Minibinder design against Bombilactobacillus chorismate mutase

The target is chorismate mutase from Bombilactobacillus.

Target sequence: MAKLIDYDAQMMNLDQQILQLFVKKLDLARKSVRQKQIQGELLSTRGQDIEADATQLDLIQRPEYREYLKDLLRDLRIVTRQYQANLYRQQSTSSK

Starting binder: MSKAVRTILGLIEEARETLKKEPVKTALPKVWGLLGAALAILKDAREKNIVTIEEKDRIYDLVLETVDEAIKAVYREAIENARN

Predicted complex (target, then binder):
Amino acid sequence: MAKLIDYDAQMMNLDQQILQLFVKKLDLARKSVRQKQIQGELLSTRGQDIEADATQLDLIQRPEYREYLKDLLRDLRIVTRQYQANLYRQQSTSSK
Amino acid sequence: MSKAVRTILGLIEEARETLKKEPVKTALPKVWGLLGAALAILKDAREKNIVTIEEKDRIYDLVLETVDEAIKAVYREAIENARN
């Protein structure tokens, strides 16, 4: 008898890998906040974000997932930017 | 425009007004809550096909613009505090 595949366990393992990658992204976002604080504010543009997302989605070439991946990229950006905003506020009140 | 879209846009507008009217310390948690509520309604409405893909894209754009405005407000306040 063929072994039953536990897809839920495989998905949970992939979730752990995604979280570890997102931790690395948040660490870079924290470093970016610190660098911008030293150099003064660098303006971010929404046009650059939109173009970068489109480029990444085009490279993946999975049109059946495109809408989900576009949502994911935007949700991740929102979370990352919220974290950065909170760090700026926290650093502004606790340092110097 | 659907009632869901009007509700979403109202939440986003309230978040933007909060950023204008209140110090960042008190404004940010309110803004995050308002944007979170707007996104929750958007995702439910999109799943139910009450909101089109085009409307979802526009609403996400407004949410991301508001997050960027919040970041700018934090930067502006930090610069002003450093001068004083």

All structures and binding outcomes here are computed predictions, with no experimental measurements behind them.

Round 1. With tyrosine in place of Asp61 and lysine in place of Arg76, the binder's estimated affinity is close to that of the starting design, which remains the current lead. On helix 3, Asp61's salt bridge to target Arg46 is lost, and neither new residue makes lasting contact. That bridge appears dispensable here.

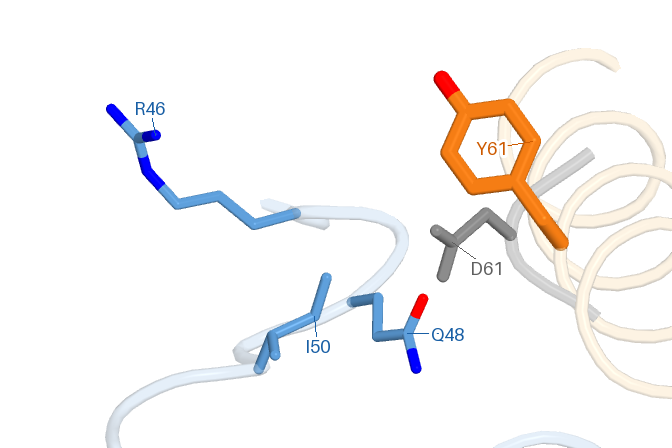
Tyrosine (orange) in place of binder Asp61 (gray), with target Arg46, Gln48 and Ile50 (blue). Each close-up shows one of several predicted models, with close polar atoms joined by dashes; some don't hold up in repeat predictions, and the text doesn't count them.

Round 2. A binder with lysine in place of Asp57 and tyrosine in place of Lys72 is predicted to bind less tightly than the current lead. On helix 3, Asp57 pairs with target Lys70 and Arg74, while Lys72 has no stable partner. Charge repulsion is a plausible cause, but the variant cannot be placed reliably and neither change is isolated.

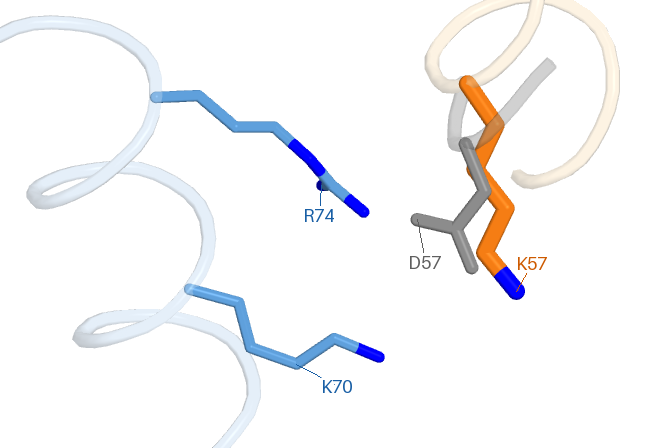
Lysine in place of binder Asp57, with target Lys70 and Arg74.

Round 3. With glutamine in place of Tyr60, the binder performs far worse in the prediction. The tyrosine, on helix 3, lies against target Arg74, Asp75 and Ile78 and hydrogen-bonds to Asp75. No dependable binding arrangement emerges with glutamine, suggesting that the broad aromatic ring anchors the interface.

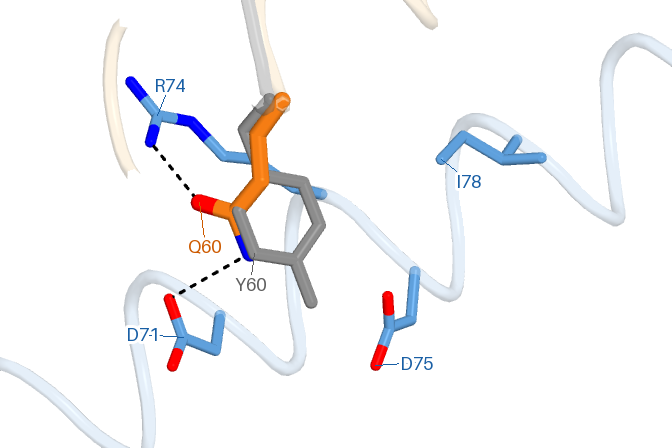
Glutamine in place of binder Tyr60, with target Asp71, Arg74, Asp75 and Ile78.

Round 4. Proline in place of Ile53 and glutamate in place of Leu64, both on helix 3, strengthen predicted binding and are carried forward. Pro53 gives up isoleucine's contact with target Glu67. Glu64 still touches target Ile78 and forms salt bridges to Arg74 and Arg77, where leucine only packed. An acid plausibly suits this basic patch, though either change could contribute.

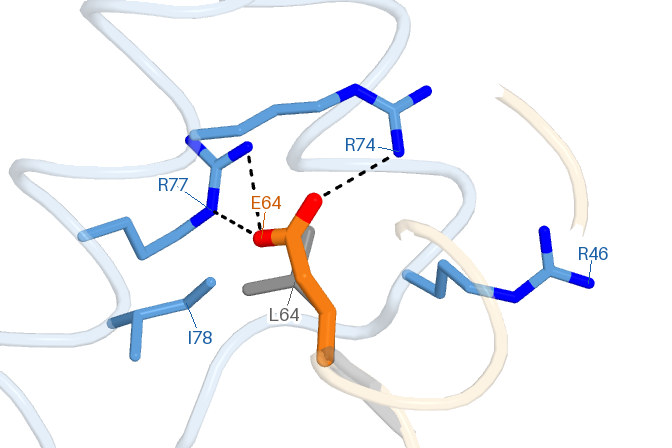
Glutamate in place of binder Leu64, with target Arg46, Arg74, Arg77 and Ile78.

Round 5. For glutamate in place of Lys25, computed affinity is similar, and the current lead stays. The lysine, on helix 2, hydrogen-bonds through its backbone to target Arg89; glutamate only grazes Arg89 and Thr93, forming no salt bridge.

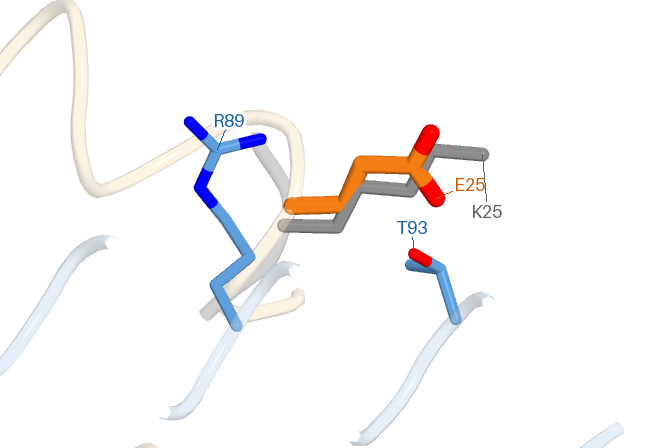
Glutamate in place of binder Lys25, with target Arg89 and Thr93.

Round 6. Methionine in place of Leu28 and glutamine in place of Ile71 are estimated to diminish binding. On helix 2, Met28 keeps contact with target Arg89 but loses Ala85. On helix 3, Gln71 trades packing against target Leu43, Arg81 and Ala85 for a hydrogen bond to Gln84. Lost nonpolar contact at either site may be responsible.

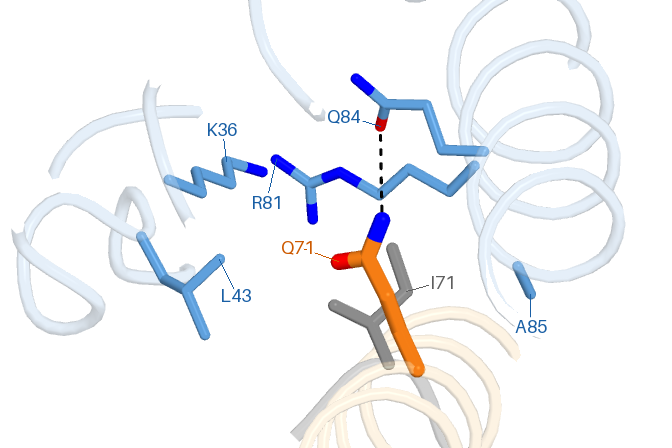
Glutamine in place of binder Ile71, with target Leu43, Arg81, Gln84 and Ala85.

Round 7. With proline in place of Val24, estimated affinity is close to that of the current lead, and the change is not kept. Either residue at this helix 2 position merely brushes target Arg89, so little seems to be at stake.

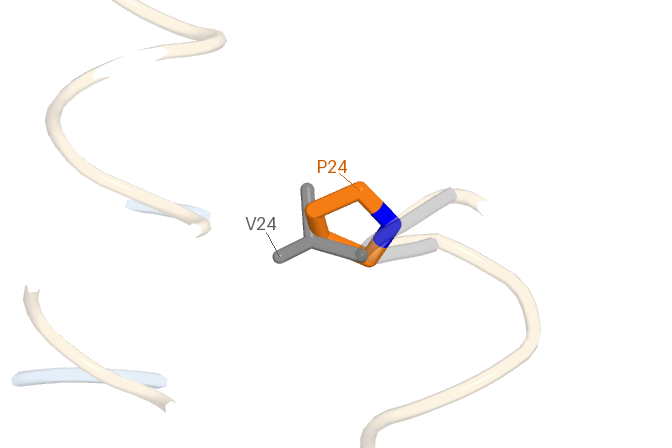
Proline in place of binder Val24, with no target residue near enough to draw.

Round 8. A binder with phenylalanine in place of Lys56 and asparagine in place of Asp68 is expected to bind far less tightly. Phe56 still touches target Asp71 but loses lysine's salt bridges to it and Glu67. Asn68 reduces a salt bridge with target Arg81 to a hydrogen bond. Charge pairing at one or both helix 3 sites probably matters.

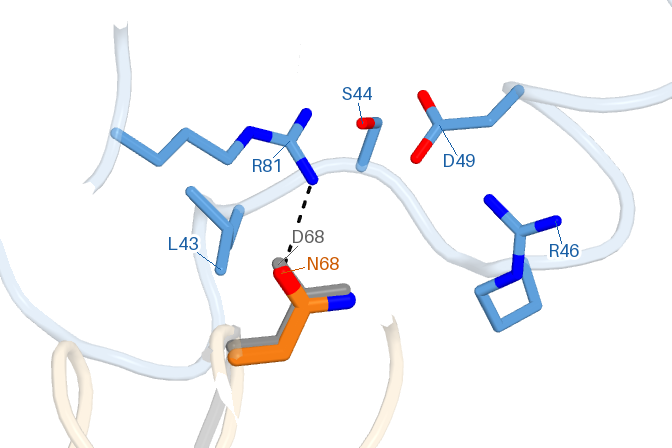
Asparagine in place of binder Asp68, with target Leu43, Asp49 and Arg81.

Round 9. With leucine in place of Ile71, the binder performs better in the prediction and becomes the current lead. Leucine keeps the contacts with target Leu43, Arg81 and Ala85 and also reaches Gln84 and Tyr88. Branching farther from the backbone may let the same nonpolar bulk fit this surface better.

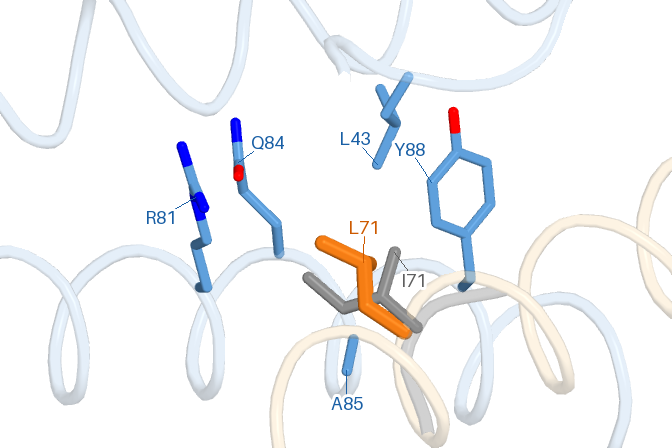
Leucine in place of binder Ile71, with target Leu43, Arg81, Gln84, Ala85 and Tyr88.

Round 10. Methionine in place of Tyr75 leaves predicted binding about as it is and is not adopted. The tyrosine, on helix 3, rests against target Lys36, Glu41, Leu42 and Tyr88 and hydrogen-bonds to the backbone of the first two. Methionine lies against target Leu43 and Tyr88, which may offset those losses.

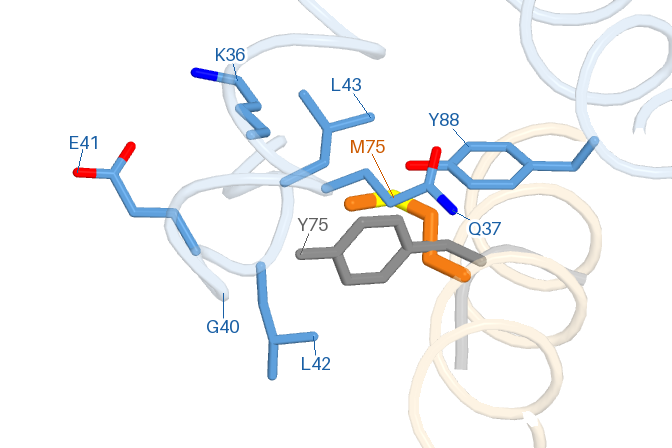
Methionine in place of binder Tyr75, with target Lys36, Glu41, Leu42, Leu43 and Tyr88.

Round 11. For asparagine in place of Tyr75, computed affinity is higher, and the change joins the current lead. Asparagine gives up tyrosine's hydrogen bonds but nestles against target Leu42 and Leu43, bonding to the latter's backbone. Binder Asp61 and Asp68 gain hydrogen bonds to target Gln48 and the Gly47 backbone, respectively. A short amide may settle this target loop in a way that neither tyrosine nor methionine can.

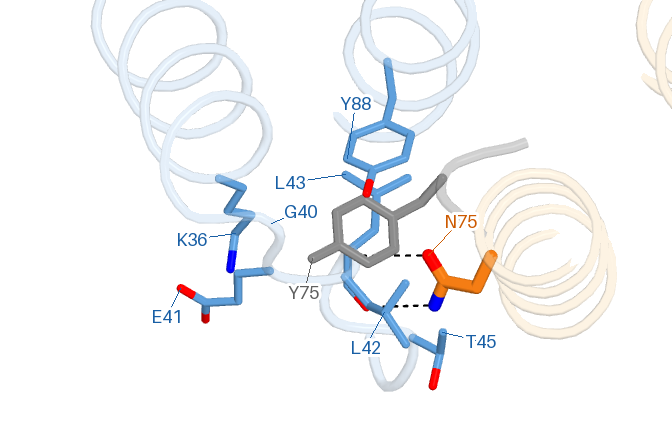
Asparagine in place of binder Tyr75, with target Lys36, Glu41, Leu42, Leu43 and Tyr88.

Round 12. Tyrosine in place of Asp61 and aspartate in place of Glu64 are estimated to diminish binding. Tyr61 loses the hydrogen bond to target Gln48 and a salt bridge to Arg74. The shorter Asp64 leaves target Arg77 and Ile78 for Arg81, Gly47 and the Gln48 backbone. Tyr61 is tolerated in round 1, but Asp61 now has different partners, so either change may be costly.

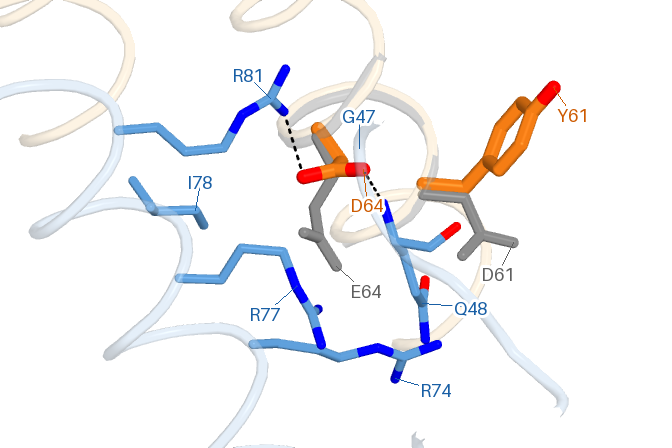
Aspartate in place of binder Glu64 and tyrosine in place of Asp61, with target Gln48, Arg74, Arg77 and Arg81.

Round 13. With proline in place of Val24 and glutamate in place of Lys25, estimated affinity is close to that of the current lead, which stands. Position 24 still rests on target Arg89 and position 25 still skims it, consistent with the neutral result of each change alone.

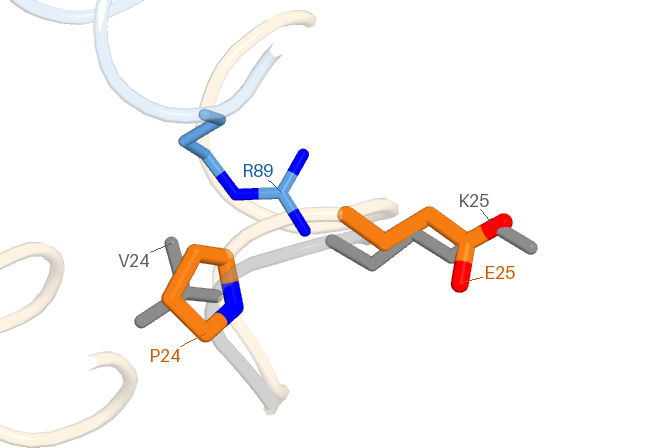
Proline in place of binder Val24 and glutamate in place of Lys25, with target Arg89.

Round 14. Taken alone, aspartate in place of Glu13 is expected to give binding about as tight as the current lead's, and it is not kept. Neither acid at this helix 1 position stays in contact with the target.

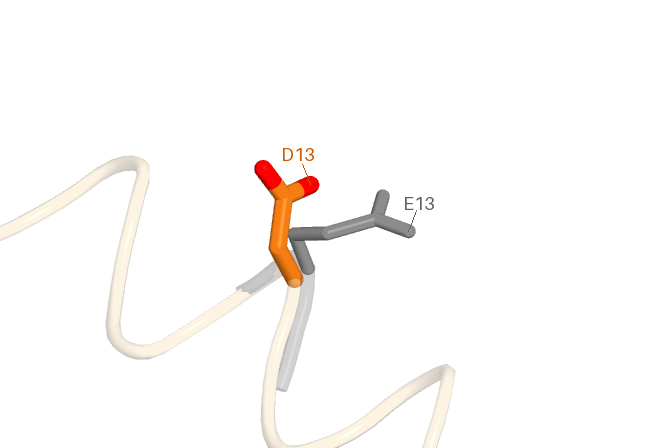
Aspartate in place of binder Glu13, with no target residue near enough to draw.

Round 15. With lysine in place of Arg46 and arginine in place of Val74, the binder performs far worse in the prediction. Lys46, on helix 2, preserves a salt bridge to target Asp71. On helix 3, the new arginine keeps valine's contacts with target Tyr88 and Arg89 and bonds to the Tyr88 backbone, but loses Leu43, and the binder shifts. A long cation beside target Arg89 is the likelier cause, though it is not tested alone.

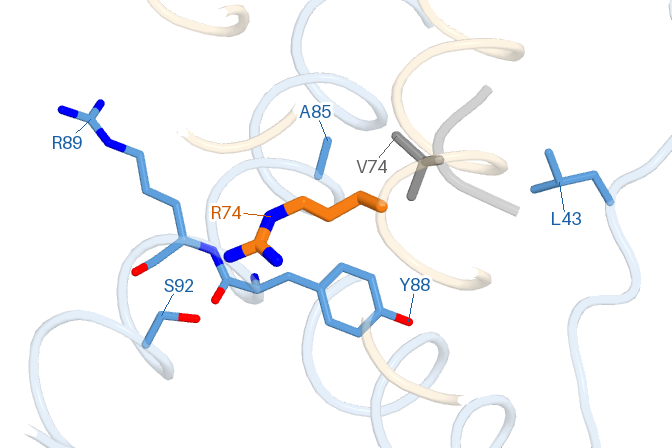
Arginine in place of binder Val74, with target Leu43, Tyr88 and Arg89.

Round 16. Leucine in place of Trp32 and isoleucine in place of Val63 greatly weaken predicted binding. Trp32, on helix 2, covers target Gln82 and Ala85 and hydrogen-bonds to Asn86; leucine reaches only Gln82. Position 63, on helix 3, touches target Ile78 either way. The contacts point to the lost indole, although isoleucine's extra bulk may contribute.

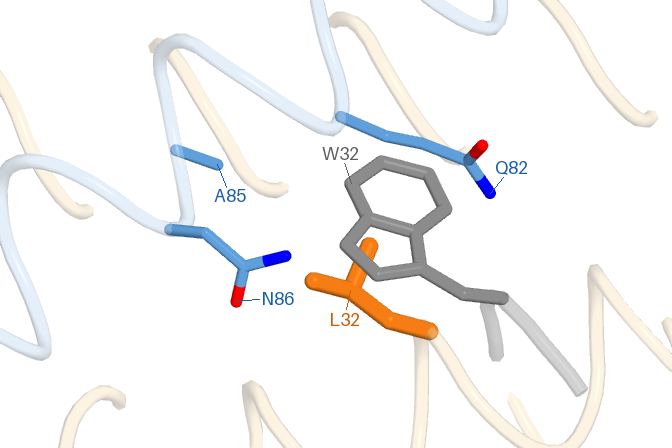
Leucine in place of binder Trp32, with target Gln82, Ala85 and Asn86.

Round 17. For leucine in place of Asp68, computed affinity is lower than that of the current lead. Aspartate pairs with target Arg81 and hydrogen-bonds to the Gly47 backbone. Leucine can do neither and makes only glancing contacts, while the binder moves on the target. This site appears to need a polar partner.

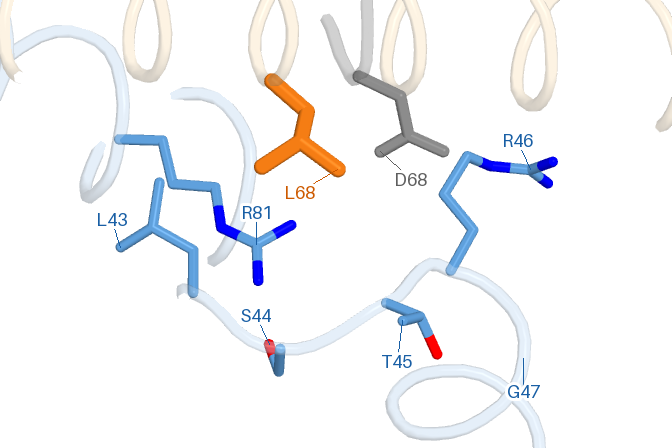
Leucine in place of binder Asp68, with target Leu43, Ser44, Arg46, Gly47 and Arg81.

The best design overall comes from round 11 and carries Pro53, Glu64, Leu71 and Asn75. It is predicted to bind far better than the starting design, with a confidently modelled interface.

Final binder: MSKAVRTILGLIEEARETLKKEPVKTALPKVWGLLGAALAILKDAREKNIVTPEEKDRIYDLVEETVDEALKAVNREAIENARN

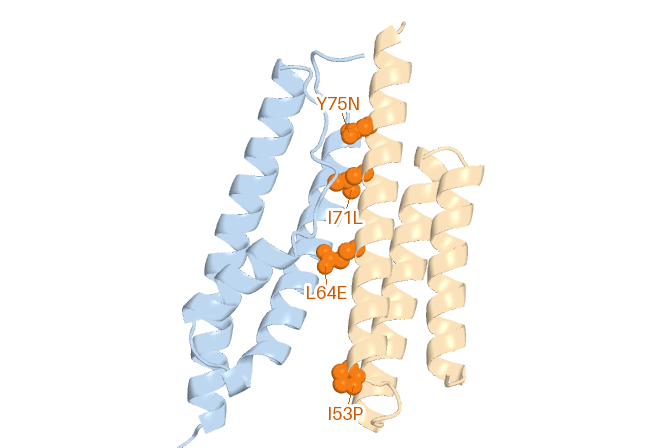
The final complex, with the target pale blue, the binder pale orange and side chains that differ from the start as orange spheres.

The predictions favor an interface carried by binder helix 3 with support from helix 2. Aromatic side chains that also hydrogen-bond appear to anchor it: Tyr60 by target Asp75 and Ile78, and probably Trp32 by target Ala85 and Asn86. Around them, matched charges are favored, with binder acids at 57, 61, 64 and 68 facing target Lys70, Arg74, Arg77 and Arg81, and binder Arg46 and Lys56 facing the target's acidic patch of Glu67 and Asp71. Farther along helix 3, the preferred residues are leucine at 71, a compact nonpolar side chain at 74 and asparagine at 75, against the target loop.

The predictions argue against shrinking the aromatic anchors, removing or reversing paired charges, and putting polar or charged residues at 71 and 74, although much of that evidence comes from paired changes. The changes tried at binder positions 13, 24 and 25 make little predicted difference.